# How an antibody Fv meets a helix-turn-helix protein

The starting design is an antibody Fv whose heavy (VH) and light (VL) domains sit across a loop and the neighbouring helices of its target, a DNA-binding helix-turn-helix protein from Phascolarctobacterium. All structures and binding effects here are computed estimates, and only experiments could confirm them.

Target: MFAEKYRSIGLNILYYRRLKGLSQEALSIKAGLTRSYISKIERGAARCGLEVFFLIAQALEVDPAELISDLPPGTESAQK

Starting design: VH: EVQLQQSGPVLVKPGASVKISCKASGYDISRSVMHWVRQSNGKSLEWIGRIYSSLSFASYKHNFKDKASLTVDKSSSTAYMELHSLTSEDSAVYYCARSPFDYWGQGTTLTVSS VL: QAVVTQESALTTSPGETVTLTCRSSTGAITDINLANWVQEKPDHLFTGLIAGTKIRLPGVPARFSGSLIGDKAALTITGAQTEDEAIYFCALSLNNLWVFGGGTKLTVL

Here is the predicted structure of the unmutated complex.
Amino acid sequence: MFAEKYRSIGLNILYYRRLKGLSQEALSIKAGLTRSYISKIERGAARCGLEVFFLIAQALEVDPAELISDLPPGTESAQK
Amino acid sequence: EVQLQQSGPVLVKPGASVKISCKASGYDISRSVMHWVRQSNGKSLEWIGRIYSSLSFASYKHNFKDKASLTVDKSSSTAYMELHSLTSEDSAVYYCARSPFDYWGQGTTLTVSS
Amino acid sequence: QAVVTQESALTTSPGETVTLTCRSSTGAITDINLANWVQEKPDHLFTGLIAGTKIRLPGVPARFSGSLIGDKAALTITGAQTEDEAIYFCALSLNNLWVFGGGTKLTVL
Repeated sequence: MFAEKYRSIGLNILYYRRLKGLSQEALSIKAGLTRSYISKIERGAARCGLEVFFLIAQALEVDPAELISDLPPGTESAQK
Repeated sequence: EVQLQQSGPVLVKPGASVKISCKASGYDISRSVMHWVRQSNGKSLEWIGRIYSSLSFASYKHNFKDKASLTVDKSSSTAYMELHSLTSEDSAVYYCARSPFDYWGQGTTLTVSS
Repeated sequence: QAVVTQESALTTSPGETVTLTCRSSTGAITDINLANWVQEKPDHLFTGLIAGTKIRLPGVPARFSGSLIGDKAALTITGAQTEDEAIYFCALSLNNLWVFGGGTKLTVL
């Protein structure tokens, strides 16, 4: 039921990670996670809990609301 | 255009508390991260902390944990920093800065004198 | 107790390329540290230049670039201009807390 929401969250994490100049490996180190787990989260293939979600937001230096909300115009087609 | 407008200069005695405001315009403060930084002796910068507006979640440099309290009033688009138990060593210019340090307020001069 | 170290002063001339460096007492700087470069002009005018090691912020002239050189973060000004005379601070994310360098005063003569 929430698969689209987790896919949207994953796309936001990917978007902000690239904007911040971080590789998946670098983000995983900053968040205390594995690169494989970051990759799965970004693709919507893993559903992270709240603690992991906040660790990612902290590591990205991005407000959690930006990670839950819709992407800017021009990125929407992958979410639906 | 993004602007951060800070409250005016403050002169207080040791032991006082002050609250510095930082009004944001030109973007949505409620989904952003705000940093606070001070500049002493006209050169050195010290990072104080940051606040994630959506949850009012703040984190601080260890030496500022008991000195500073960060808040955001989303309805007025204003971030605040309260400084407690001031000493002359707290005399500095204080800045708010949007993550990733791209836009800064004009600074608020704090003078703590006996 | 991390210390971030920058050159205290550098002098260059218009049209020359100058590189400012930033070093951490905790070890080599990598993309994990999200190196930021901030310019201070007279009258406490602060502006961000570079974030995330090499990402030029919107509106920043193309002559400014960020990189990693060896164990250091670097800000390079390719073709310095007289208006680039300023103090330049680096900031590093160290264990997800920020530390600023002491600043480099750049003089353009």

Numbering runs sequentially along each chain. Binder residues are marked VH or VL, and unmarked residues belong to the target.

VH lies along the loop formed by Glu61, Val62 and Asp63 and touches the helices on either side. VL gathers around Lys30, and both domains reach Glu61. Each step is compared with the best design so far, initially this one.

## Around Asp63 and Lys30

Step 1. VH Ser30, in CDR-H1, only grazes Asp63. Is VH Ser30Thr a better binder, a worse one, or equivalent?

Prediction: Much worse. No reliable pose emerges. The added methyl group might disturb the loop's shape, but so faint a contact does not explain the loss.

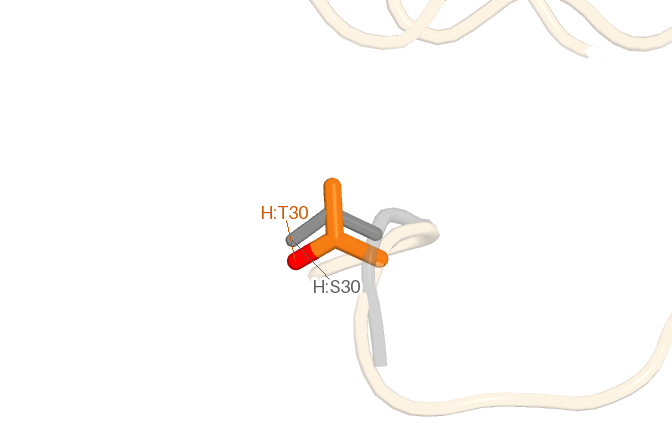
VH Ser30Thr laid onto the earlier pose, old side chain gray and new orange, with no target residue (blue in other close-ups) near enough to draw. Only one of the repeated predictions is pictured each time, with dashes for its possible hydrogen bonds; some don't hold up in repeat predictions, and the text doesn't count them.

Step 2. In CDR-H2, VH Tyr52 rests against Gln58, Val62 and Pro64, while the backbone of VH Ser53 hydrogen-bonds to Asp63. Would VH Tyr52Pro/Ser53Asn bind more weakly or more strongly?

Prediction: More weakly, most likely. The backbone bond survives, but the proline touches only Asp63. VH Leu55 also leaves Phe54, and VL Leu34 leaves Lys30. Losing the aromatic ring is a plausible cause, though the replacements act together.

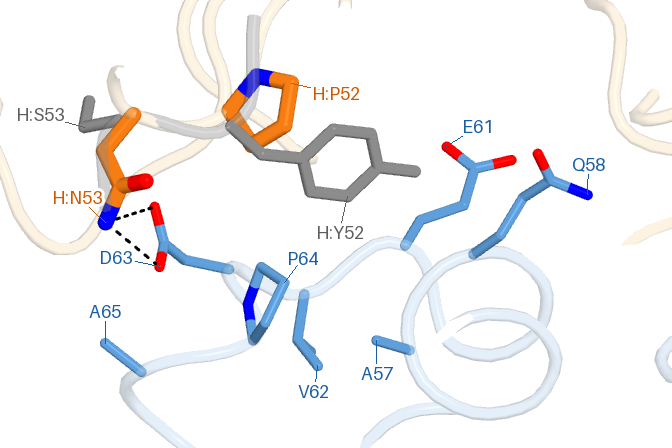
VH Tyr52Pro/Ser53Asn with the target stretch from Glu61 to Ala65, plus Ala57 and Gln58.

Step 3. VL Asn96, in CDR-L3, hydrogen-bonds to Lys30. Could VL Asn96Ser cost the binder some of its grip?

Prediction: Yes, the grip loosens greatly. The complex cannot be modelled with confidence. Serine is shorter and may fall short of the lysine.

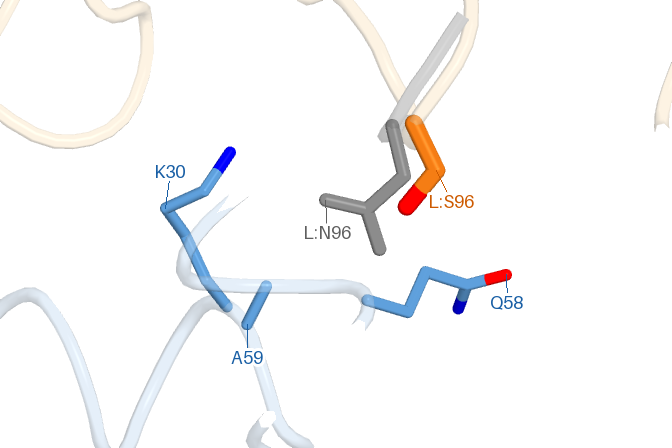
VL Asn96Ser laid onto the earlier pose, with Lys30, Gln58 and Ala59.

Step 4. VH Arg31 lies against Ala65 and Glu66 and hydrogen-bonds to Ser69. VL Ile55, in CDR-L2, just brushes Leu19 and Gly21. Does VH Arg31Leu/VL Ile55Leu strengthen binding?

Prediction: No, binding gets far weaker. The placement becomes uncertain. Removing a positive, hydrogen-bonding side chain beside an acidic surface may be responsible, but neither replacement is tested alone.

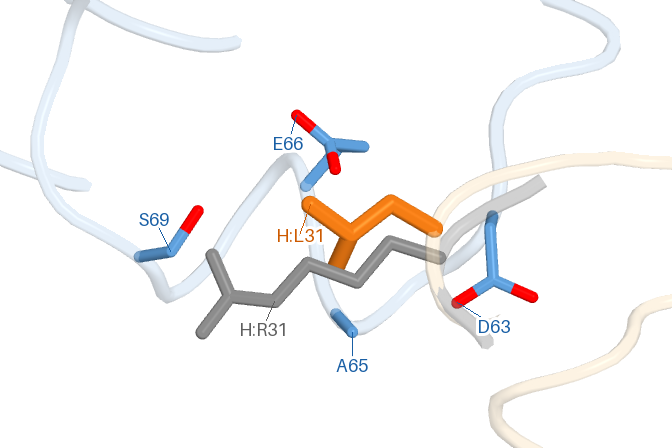
VH Arg31Leu laid onto the earlier pose, with Asp63, Ala65, Glu66 and Ser69.

## Around Glu61 and Lys20

Step 5. VH Val33, in CDR-H1, nestles against Val62 and Asp63. True or false: VH Val33His makes a weaker binder.

Prediction: True, it becomes much weaker. The histidine contacts Glu61 instead of the valine's partners. Its larger, polar ring probably fits poorly so close to the target's loop.

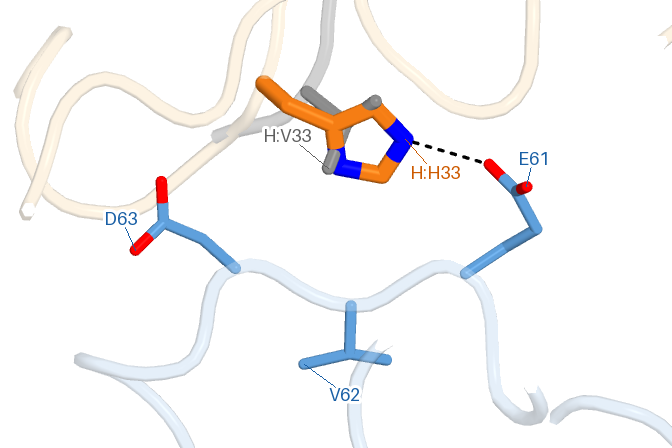
VH Val33His beside Glu61, Val62 and Asp63.

Step 6. VH Arg50, in CDR-H2, forms a salt bridge with Glu61. VL Leu34, in CDR-L1, leans on Leu22 and Lys30. Is VH Arg50Tyr/VL Leu34Lys better, worse, or equivalent?

Prediction: A far worse binder. No convincing docked arrangement is found. Tyrosine cannot pair charges with Glu61, and the new lysine would bring positive charge near Lys30, so either could be at fault.

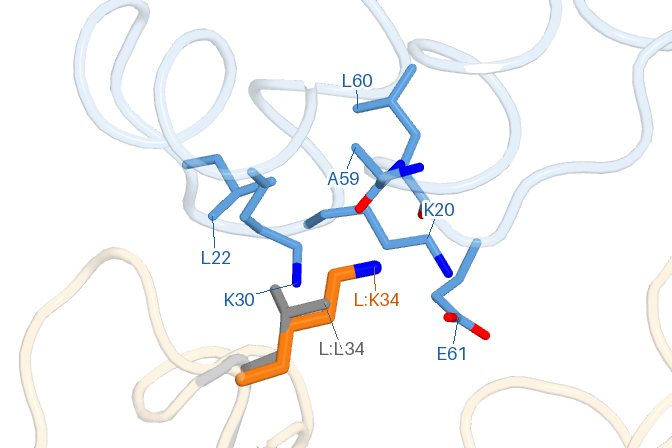
VL Leu34Lys laid onto the earlier pose, among Lys20, Leu22, Lys30 and Glu61.

Step 7. VL Trp98, in CDR-L3, presses against Glu61 and hydrogen-bonds to it. Would VL Trp98Arg bind more weakly or more strongly?

Prediction: More strongly, most likely. The arginine forms a salt bridge with Glu61, and VH Ser99 gains a hydrogen bond to that residue's backbone. A positive group apparently suits the carboxylate better than a neutral ring does. This becomes the best design so far.

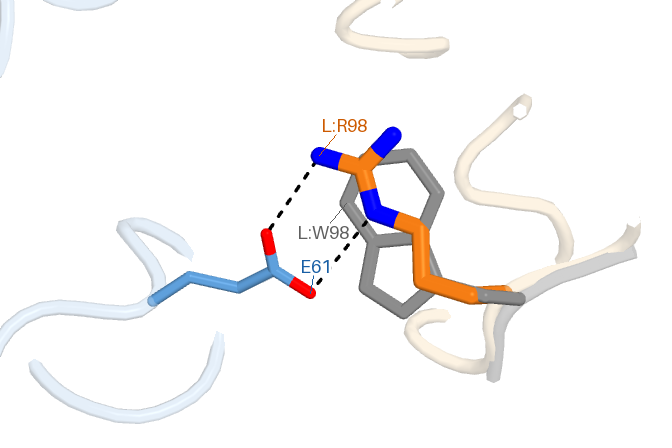
VL Trp98Arg next to Glu61.

Step 8. VH Tyr27, in CDR-H1, has no lasting target contact, and VL Gly52, in CDR-L2, skims Lys20 and Gly21. Could VH Tyr27Leu/VL Gly52Asp loosen the grip?

Prediction: No, the grip tightens. The aspartate lies against Lys20 in a salt bridge, while the leucine stays off the target. VH Val33, VH His35 and VH Arg50 now pack against Glu61. In exchange, VH Ser99 and VL Asp31 lose hydrogen bonds to the backbones of Glu61 and Ser23 respectively, and VL Leu34 loses touch with Lys20.

The new charge pair is the likeliest explanation, although an indirect effect of the leucine cannot be excluded. Both replacements join VL Trp98Arg in the best design so far.

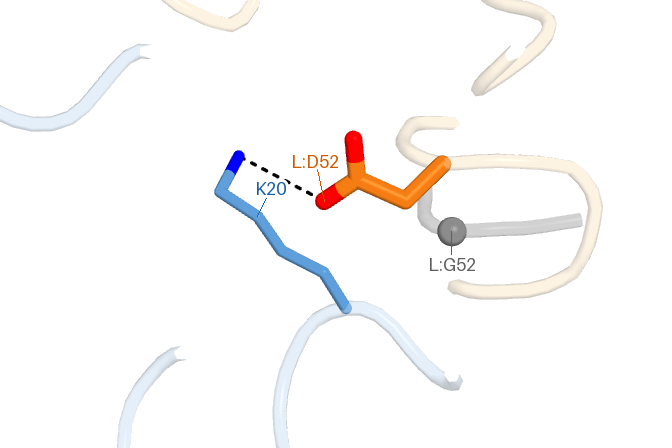
VL Gly52Asp next to Lys20.

## The flanks of the central loop

Step 9. VH Asp28, in CDR-H1, makes only a glancing contact with Gln79 near the target's C-terminus. Does VH Asp28Thr strengthen binding?

Prediction: No, binding stays about the same. The threonine finds no consistent partner, though VH Arg31 regains its hydrogen bond to Ser69. This peripheral position seems to contribute little, and the replacement is not kept.

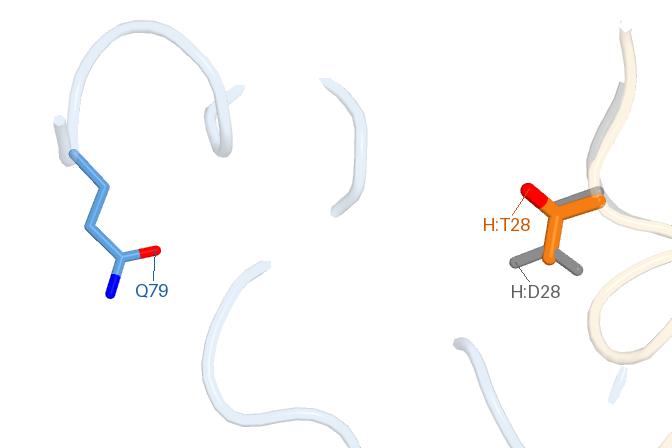
VH Asp28Thr near Gln79.

Step 10. VH Tyr52 now covers Gln58, Glu61, Val62 and Pro64 and hydrogen-bonds to the Gln58 backbone. True or false: VH Tyr52Ser makes a weaker binder.

Prediction: True, it becomes weaker. Like the earlier proline, serine touches only Asp63. VH Val33, VH Ser54 and VH Leu55 lose their packing against Glu61, Ala65 and Pro64 respectively. The ring probably fills a space that a small side chain cannot.

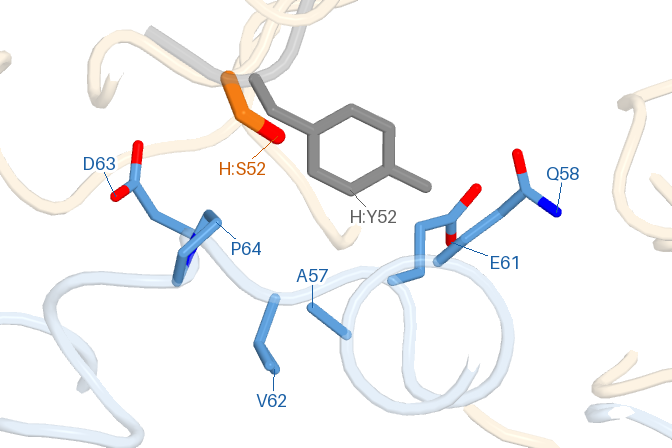
VH Tyr52Ser with Gln58, Glu61, Val62, Asp63 and Pro64.

Step 11. VL Ser93, in CDR-L3, hydrogen-bonds to Lys30. Is VL Ser93Asp better, worse, or equivalent?

Prediction: Equivalent. The aspartate makes a salt bridge with Lys30, and VH Arg31 and VH Ser99 gain hydrogen bonds to Ser69 and Glu61. However, VL Asn96 trades its bond to Lys30 for contact with Gln58, while VL Asp31 and VL Ile32 let go of Leu22 and Ala26. Gains and losses appear to cancel, and the serine stays.

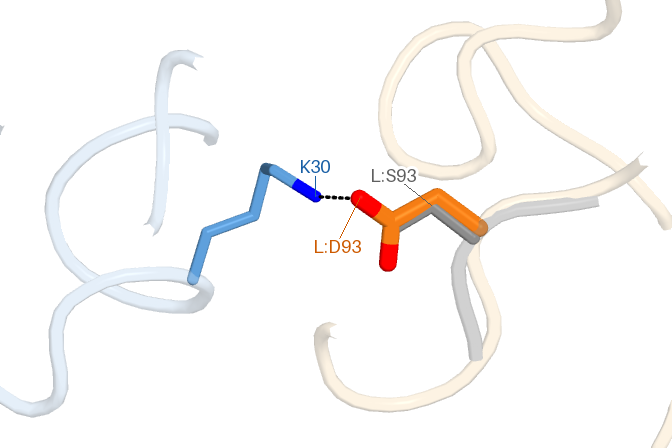
VL Ser93Asp next to Lys30.

## CDR-L3 and the neighbouring VH loops

Step 12. VL Arg98 holds Glu61 in a salt bridge. Would VL Arg98Tyr bind more weakly or more strongly?

Prediction: Far more weakly, most likely. Tyrosine touches and hydrogen-bonds to Glu61, much as tryptophan did, but VH Val33, VH His35 and VH Arg50 no longer pack against it. A neutral hydrogen bond seems a poor substitute for the charge pair.

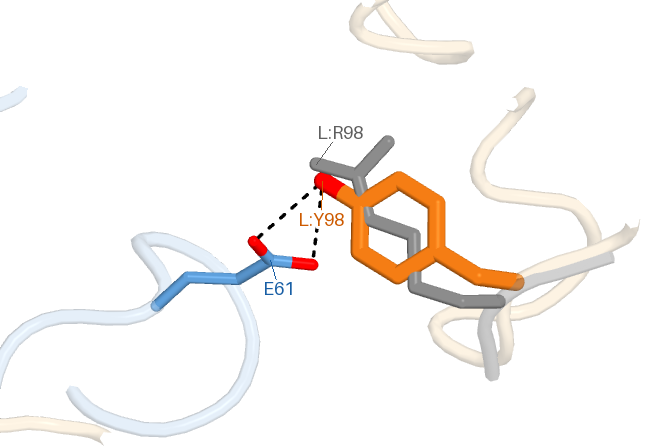
VL Arg98Tyr next to Glu61.

Step 13. Methionine is long and flexible like the arginine that pairs with Glu61, but uncharged. Could VL Arg98Met loosen the grip?

Prediction: Yes, considerably. Methionine scarcely reaches Glu61, and the same VH packing disappears. New contacts, including a hydrogen bond from VL Ser93 to Glu61, do not compensate. Taken with the aromatic variants, this suggests that positive charge matters more here than length or bulk.

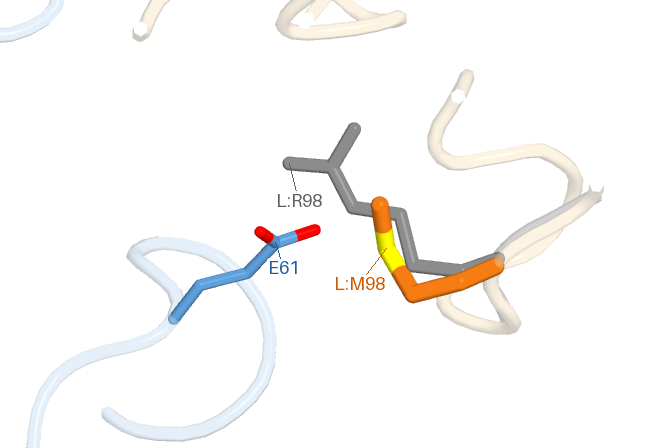
VL Arg98Met next to Glu61.

Step 14. In the best design so far, VL Asn96 hydrogen-bonds to both the side chain and backbone of Lys30. Does VL Asn96Ser strengthen binding in this setting?

Prediction: No, binding again gets much weaker. Serine touches Gln58 instead of Lys30, and the VH packing around Glu61 is lost, although VH Arg31 bonds to Ser69. Similar results in both settings suggest that the asparagine's reach and amide group help seat the binder.

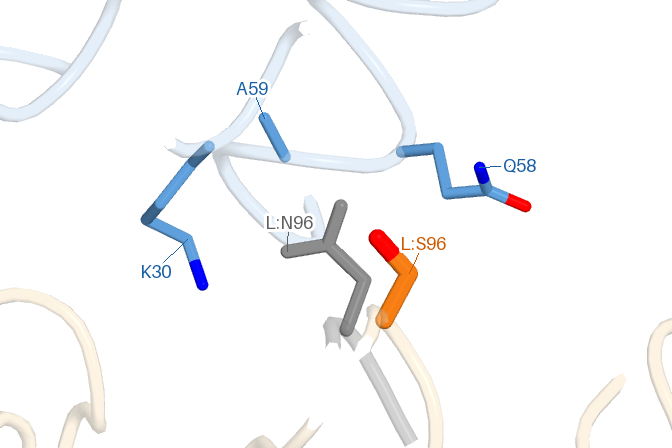
VL Asn96Ser with Lys30, Gln58 and Ala59.

Step 15. VH Val33 sits against Glu61, Val62 and Asp63, beside VH Tyr52 and its contacts from Gln58 to Pro64. True or false: VH Val33Arg/Tyr52Met makes a weaker binder.

Prediction: True, it becomes far weaker. No dependable pose results. Arginine may be too bulky despite the nearby acids, as histidine seemed to be, and methionine lacks the tyrosine's ring and hydroxyl. Their effects cannot be separated.

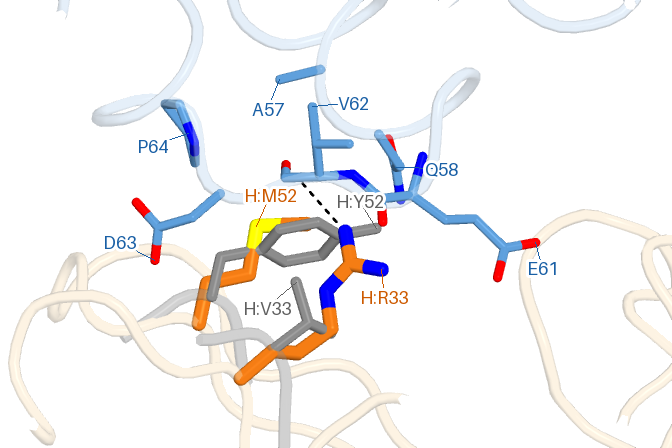
VH Val33Arg/Tyr52Met with Gln58, Glu61, Val62, Asp63 and Pro64.

## The interface as a whole

The best design overall comes from step 8 and carries VH Tyr27Leu/VL Gly52Asp/VL Trp98Arg. It is predicted to bind better than the start, with moderate confidence in the modelled interface.

Final design: VH: EVQLQQSGPVLVKPGASVKISCKASGLDISRSVMHWVRQSNGKSLEWIGRIYSSLSFASYKHNFKDKASLTVDKSSSTAYMELHSLTSEDSAVYYCARSPFDYWGQGTTLTVSS VL: QAVVTQESALTTSPGETVTLTCRSSTGAITDINLANWVQEKPDHLFTGLIADTKIRLPGVPARFSGSLIGDKAALTITGAQTEDEAIYFCALSLNNLRVFGGGTKLTVL

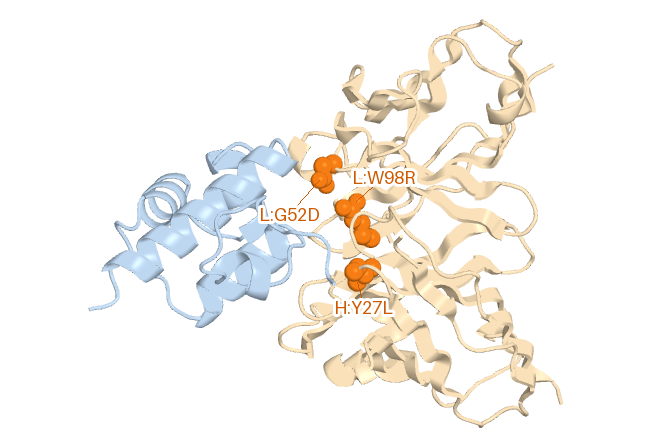
The final complex, target pale blue and binder pale orange, with side chains that differ from the start as orange spheres.

The predictions favor matching the target's charges. Glu61 is central, with VL Arg98 and VH Arg50 both forming salt bridges to it. An acidic VL Asp52 appears to suit Lys20, and VH Arg31 pairs with Glu66 and Glu76, though neither position is tested alone. At Lys30, the predictions favor the amide of VL Asn96, with serine or aspartate about equally acceptable at VL position 93.

Along the central loop, they favor a compact VH Val33 and an aromatic VH Tyr52 spanning Gln58 to Pro64, while VH Ser53 and VH Ser54 hydrogen-bond to Asp63. They disfavor neutral side chains at VL 98, serine at VL 96, added bulk at VH 33, small residues at VH 52 and, for reasons the contacts leave unclear, threonine at VH 30.